The starting design is a 70-residue minibinder that lays two helices across the strands and neighbouring loops of its target, a TriTu family immunity protein from Micromonospora. All structures and binding effects here are computed, not measured.

Target: MSAELLKSFSYWVEEARPELVKEGFTVDVSVSPPGRPKPSIGVYLQLGERGSFLTLWESGECQLSTVDYASGSDPVESFCQVGSGDDLKRLLGLALSWSRGSPT

Starting design: NFEEEERKFEQLAEDMLFNFSQIAKRLKDPRLIEFFKKLAKESVEEMEKKGFNPESLKEFIEEQLEELEQ

Structure prediction before any mutation:
């Protein structure tokens, strides 16, 4: 477990932001308030009518929620434990693919 | 133990919902308020499925909704 996961996630999102915004994504980031038992970061990504919200905690818990605003379907949620930057890249890739119209 | 698992689950749900509500406030898109409500409903249902007491989480959700809907 390490604060390095949160830093890596933050860095990747901020490095990707200019190209994502150029593509038309909405990208927004929130961090947990002070005083929580452990830090977390939330990342919202939306392209067109498809949004995704990723939450990562310092200890590696990660939740991904995806929604299709056009259909009005309930969000699809998944929860996992990430241990590495490769896991993060995979999860961010899933969120991006969702917004770009991939079925998942 | 069961009480520790209950508290951990509630804390994760609150953190996720708090982070999302901050984004929803900033973006001011009504679709995100509806997304928040669905996320909140699913978190409460999962607590209930696990046998956890959802009342504290429900109170937290109501506070966030009041702020979102102002």
């Amino acid at each position: 477990m390490s604060a390095e996961l949160l830093k890596s996630f933050s860095y990747w999102v901020e490095e990707a932001r200019p190209e994502l915004v150029k593509e038309g994504f909405t990208v927004d980031v929130s961090v947990s308030p002070p005083g929580r038992p452990k830090p977390s970061i939330g990342v919202y990504l939306q392209l067109g009518e498809r949004g995704s919200f990723l939450t990562l905690w310092e200890s590696g818990e990660c939740q991904l929620s995806t929604v299709d605003y056009a259909s009005g379907s309930d969000p699809v949620e998944s929860f996992c434990q990430v241990g590495s930057g490769d896991d993060l890249k995979r999860l961010l890739g899933l969120a991006l693919s969702w917004s770009r119209g991939s079925p998942t | 133990n069961f009480e520790e698992e209950e508290r951990k689950f509630e804390q994760l749900a609150e953190d996720m919902l708090f982070n999302f509500s901050q984004i929803a406030k900033r973006l001011k898109d009504p679709r995100l308020i509806e997304f928040f409500k669905k996320l909140a409903k699913e978190s409460v249902e999962e607590m209930e499925k696990k046998g956890f007491n959802p009342e504290s989480l429900k109170e937290f959700i109501e506070e966030q909704l009041e702020e979102l809907e102002q």

On the binder's first helix, Asp15 pairs with target Arg36, Asn19 hydrogen-bonds to target Ser30 and Ser40, and Met16, Phe20 and Ile23 cover an aromatic patch formed by target Tyr44, Phe53 and Trp57. The second helix adds Phe35 to that patch and brings Glu42 near target Asp74 and Glu77. Each trial makes substitutions in the baseline, the best binder so far.

Trial 1. Is the variant with Ile23Val, Arg26Tyr and Phe35Tyr better, worse or tied?

Prediction: Far worse. The shorter Val23 no longer reaches target Val29, Ser30 or Phe53, and Tyr26 gives up the salt bridge to target Asp28. Tyr35 gains hydrogen bonds to target Ser65 but leaves Phe53. The losses seem to outweigh that gain, though no single substitution can be blamed.

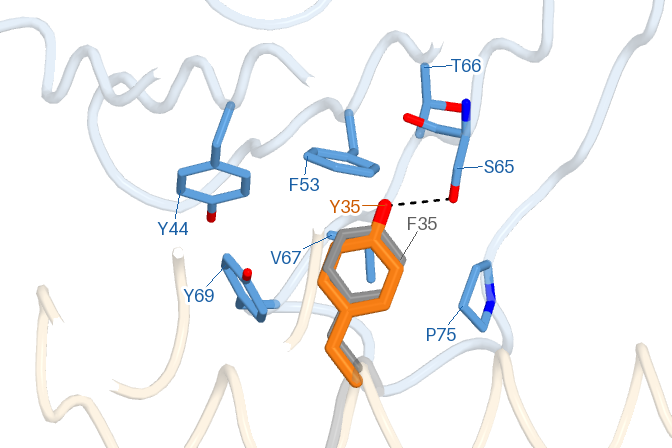
Phe35Tyr near target Tyr44, Phe53 and Ser65, with the old side chain gray, the new one orange and target residues blue. These views use one predicted model apiece and draw its polar contacts as dashes; only those that persist from model to model count as bonds in the text.

Trial 2. What consequence does Leu39Tyr have for binding?

Prediction: Binding becomes weaker. Leu39 only grazes target Ser65 and Glu77, whereas tyrosine rests against both and against Phe53. However, binder Met16 loses target Phe53 and Thr55, and binder Phe35 loses target Tyr44, suggesting that the ring crowds its neighbours.

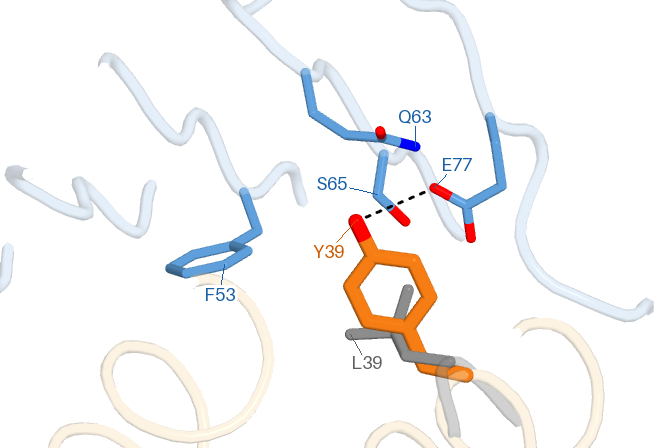
Leu39Tyr with target Phe53, Ser65 and Glu77.

Trial 3. Would Phe20Leu, Ile23Phe and Lys38Ala together help or hurt the interaction?

Prediction: They hurt. Leu20 loses target Tyr44, and Ala38 cannot make lysine's hydrogen bonds to the backbone of target Gly72 and Ser73. Phe23 touches more of the target, but binder Asn19 loses some of its hydrogen bonds, perhaps displaced by the added bulk.

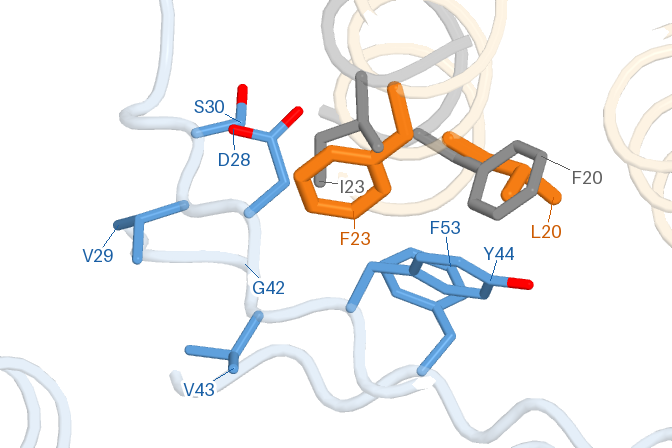
Ile23Phe and Phe20Leu with target Ser30, Tyr44 and Phe53.

Trial 4. How should Glu42Asn be tagged: better, worse or tie?

Prediction: Better. Glutamate puts a negative charge beside target Asp74 and Glu77. Neutral asparagine hydrogen-bonds to Glu77 instead, probably turning repulsion into attraction, and binder Leu39 now meets target Pro75. This variant becomes the baseline.

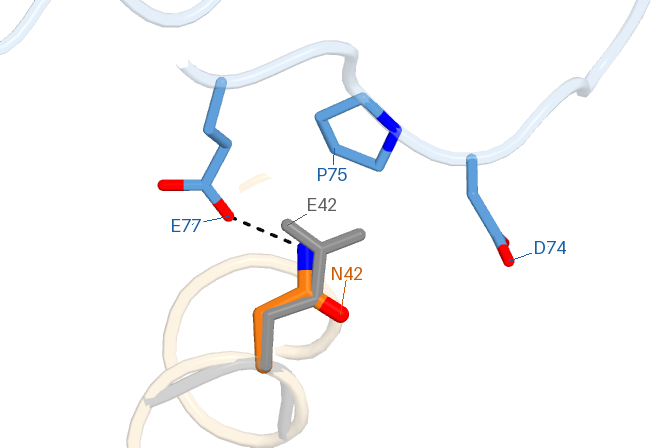
Glu42Asn with target Asp74, Pro75 and Glu77.

Trial 5. What does Leu12Thr do to binding?

Prediction: Essentially nothing. Threonine keeps leucine's contact with target Trp57 and drops the one with Phe79, which appears dispensable. The baseline keeps Leu12.

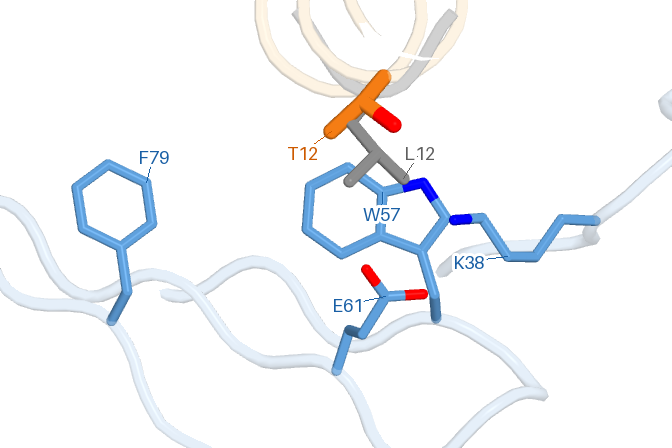
Leu12Thr with target Trp57 and Phe79.

Trial 6. Would Asp15Tyr help or hurt?

Prediction: It hurts badly. Tyrosine lies against target Arg36, Lys38 and Trp57, but forfeits aspartate's salt bridge to Arg36 and hydrogen bond to Trp57. Binder Glu14 loses its own bridge to Arg36 too. A neutral ring seems a poor replacement for a charge beside this basic loop.

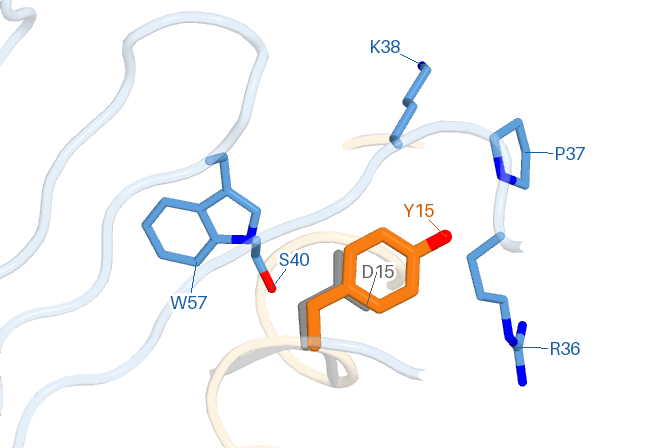
Asp15Tyr with target Arg36, Lys38 and Trp57.

Trial 7. Is the variant with Asp15Ser, Asn19Tyr and Ile23Trp better, worse or tied?

Prediction: Far worse. Ser15 lacks the salt bridge to target Arg36 and the hydrogen bond to Trp57. Tyr19 and Trp23 spread over the strands and form hydrogen bonds there, but binder Met16 comes away from target Thr55 and Trp57. Lost charge and crowding may both contribute.

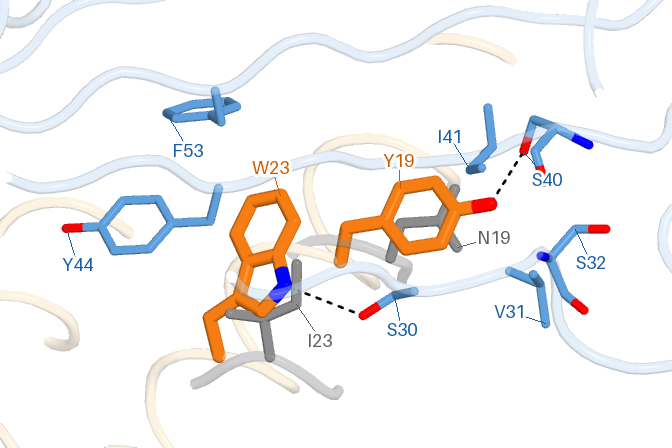
Asn19Tyr and Ile23Trp with target Ser30, Ser40, Tyr44 and Phe53.

Trial 8. What consequence do Lys8Gly, Asn19Trp and Ile23Asn have for binding?

Prediction: Binding becomes much weaker. Gly8 removes a salt bridge to target Glu61, along with a like-charge approach to target Lys38, and glycine tends to destabilize helices. Trp19 still hydrogen-bonds to target Ser40 but not Ser30, while polar Asn23 loses target Val29, Ser30 and Phe53. Their separate shares are unknown.

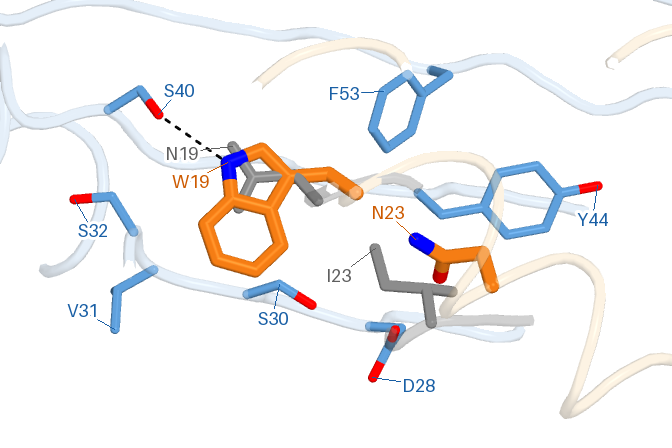
Asn19Trp and Ile23Asn with target Ser30, Ser40, Tyr44 and Phe53.

Trial 9. Would Asp15Ala help or hurt?

Prediction: It hurts. Alanine still touches target Trp57 but can neither hydrogen-bond to it nor pair with Arg36. No other contact changes, so this is the cleanest evidence that the carboxylate matters.

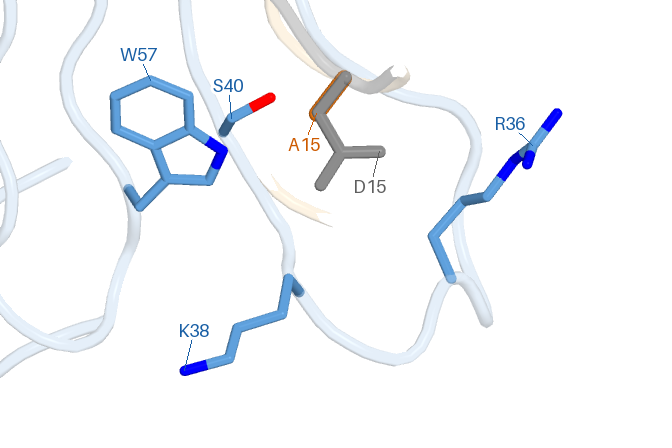
Asp15Ala with target Arg36 and Trp57.

Trial 10. Which tag fits Asn19His, Phe20Leu and Glu46Arg together: better, worse or tie?

Prediction: Better. His19 keeps hydrogen bonds to target Ser30 and Ser40 while extending over Val31, Ile41 and Phe53. Leu20 holds target Phe53 but not Tyr44. Glu46 had no stable contact, whereas Arg46 forms a salt bridge with target Glu77 and leans on Phe79, a plausible fit for this acidic edge. The credit belongs to the group, and all three enter the baseline.

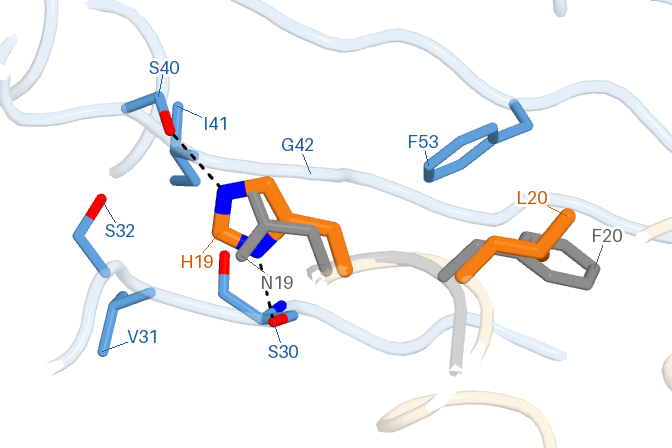
Asn19His and Phe20Leu with target Ser30, Ser40, Ile41 and Phe53.

Trial 11. How do Gln11Ser, His19Asn and Asn42Gln affect binding?

Prediction: It is about unchanged. Ser11 hydrogen-bonds to target Arg36, which Gln11 only brushed. Asn19 covers less surface than histidine but still bonds to target Ser30 and Ser40, and Gln42 preserves the bond to target Glu77. Histidine may therefore be optional, unless the other substitutions offset its loss. The baseline stays.

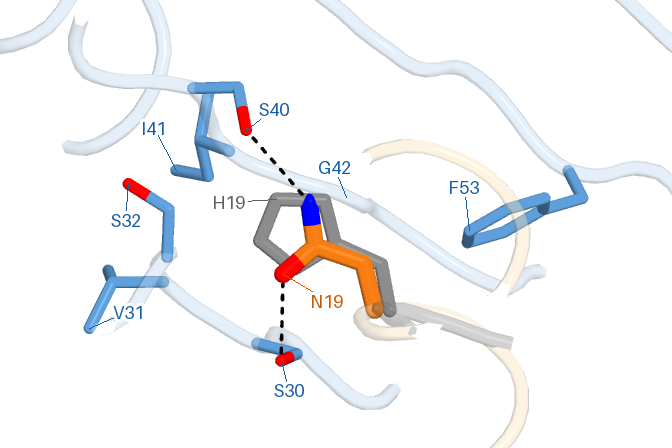
His19Asn with target Ser30, Val31 and Ser40.

Trial 12. Would Glu14Ala help or hurt?

Prediction: Neither, really. In this baseline Glu14 scarcely reaches target Arg36, so alanine, which has no lasting contact, gives up little. It is not carried forward.

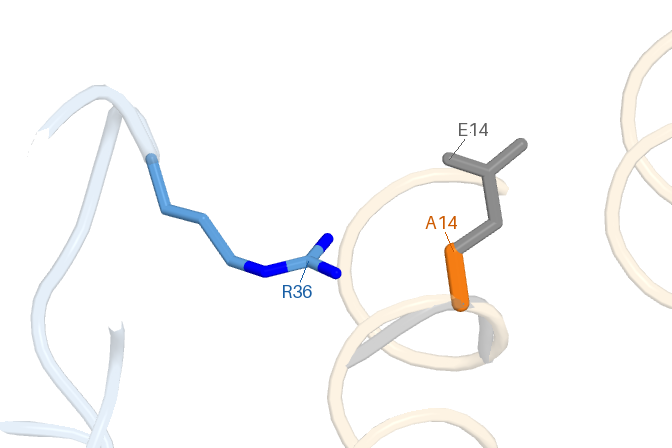
Glu14Ala with target Arg36.

Trial 13. Is the Gln11Phe variant better, worse or tied?

Prediction: Tied. Phenylalanine settles against target Pro37, where glutamine made only glancing contact. Extra contact at this rim apparently adds little, and Gln11 remains.

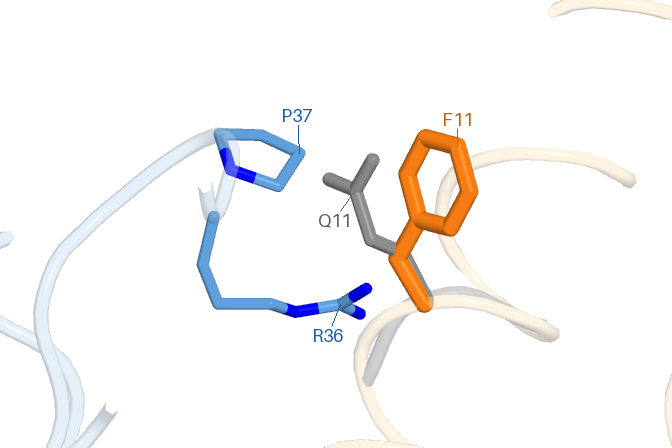
Gln11Phe with target Arg36 and Pro37.

Trial 14. What consequence do Glu14Thr, Met16Phe and Phe18Ile have for binding?

Prediction: Little or none. Phe16 meets the same target residues as methionine: Phe53, Trp57 and Gln63. Ile18 keeps target Pro33 and, like Thr14, touches Arg36. Hydrophobic coverage is largely preserved, which may explain the tie. The baseline is retained.

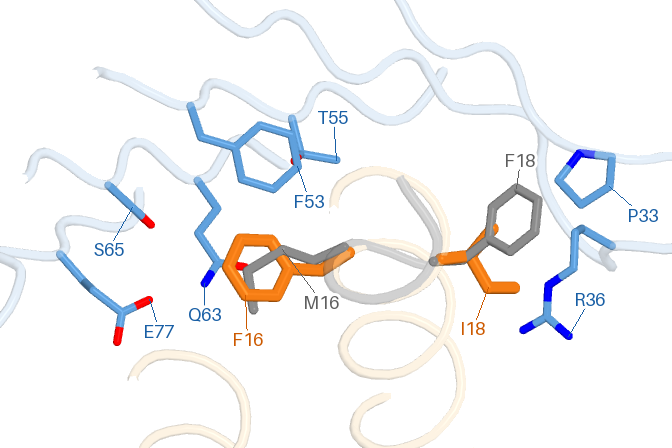
Met16Phe and Phe18Ile with target Pro33, Arg36, Phe53 and Gln63.

Trial 15. Would Arg31Lys, Leu32Ala and Leu39Ile help or hurt?

Prediction: They hurt. Lys31 preserves the salt bridge to target Glu49, but Ala32 falls short of target Tyr44, and Ile39 loses target Phe53 and Ser65. Thinner cover over the aromatic patch is the likely cost.

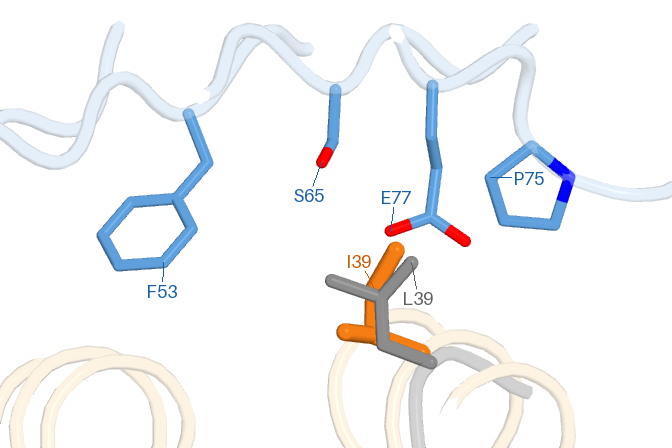
Leu39Ile with target Phe53, Ser65, Pro75 and Glu77.

Trial 16. How should the variant with His19Met, Phe35Tyr and Asn42Val be tagged: better, worse or tie?

Prediction: Worse. Met19 fills a similar space without the hydrogen bonds to target Ser30 and Ser40, and Val42 cannot bond to target Glu77. Tyr35 again bonds to target Ser65, while binder Asp15 loses its bond to target Trp57. The missing polar contacts probably matter, though none is isolated.

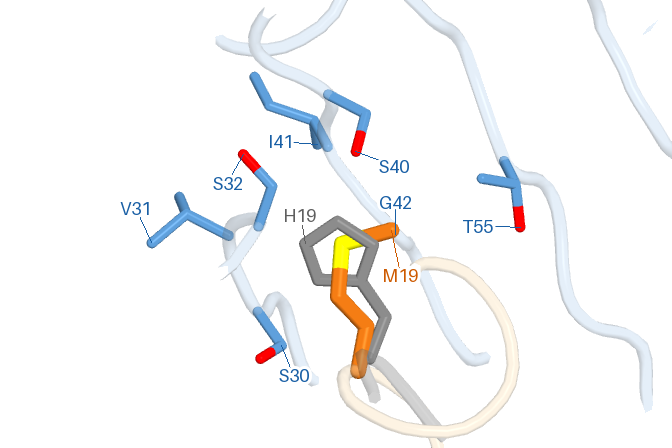
His19Met with target Ser30, Ser40 and Ile41.

The best design overall comes from trial 10. It carries Asn19His, Phe20Leu, Glu42Asn and Glu46Arg, and is predicted to bind better than the start, with a confidently modelled interface.

Final design: NFEEEERKFEQLAEDMLFHLSQIAKRLKDPRLIEFFKKLAKNSVERMEKKGFNPESLKEFIEEQLEELEQ

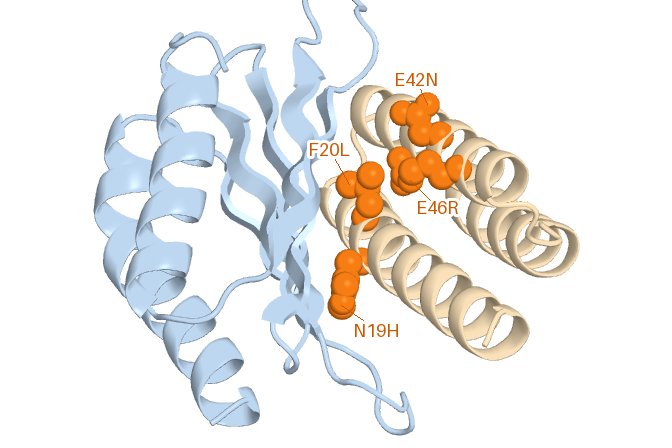
The final complex, with the target pale blue, the binder pale orange and side chains that differ from the start as orange spheres.

Against this target, the predictions favor a hydrophobic centre bordered by well-matched polar groups. Binder position 15 wants aspartate, facing target Arg36 and Trp57. Position 19 suits histidine or asparagine, bonding to target Ser30 and Ser40. Beside target Glu77, a neutral amide at 42 is preferred to an acid, and arginine at 46 fits, although it was never tried alone. Binder Met16, Leu20, Ile23, Leu32, Phe35 and Leu39 cover the target's aromatic patch, while Lys8, Arg26 and Arg31 pair with target Glu61, Asp28 and Glu49. Binder positions 11, 12 and 14 tolerate the changes tried.

The predictions argue against removing the charge at 15, keeping an acid at 42 or placing tyrosine at 39. Less firmly, because the substitutions came in groups, they disfavor tyrosine, tryptophan or methionine at 19, smaller or aromatic residues at 23, alanine at 32 and tyrosine at 35.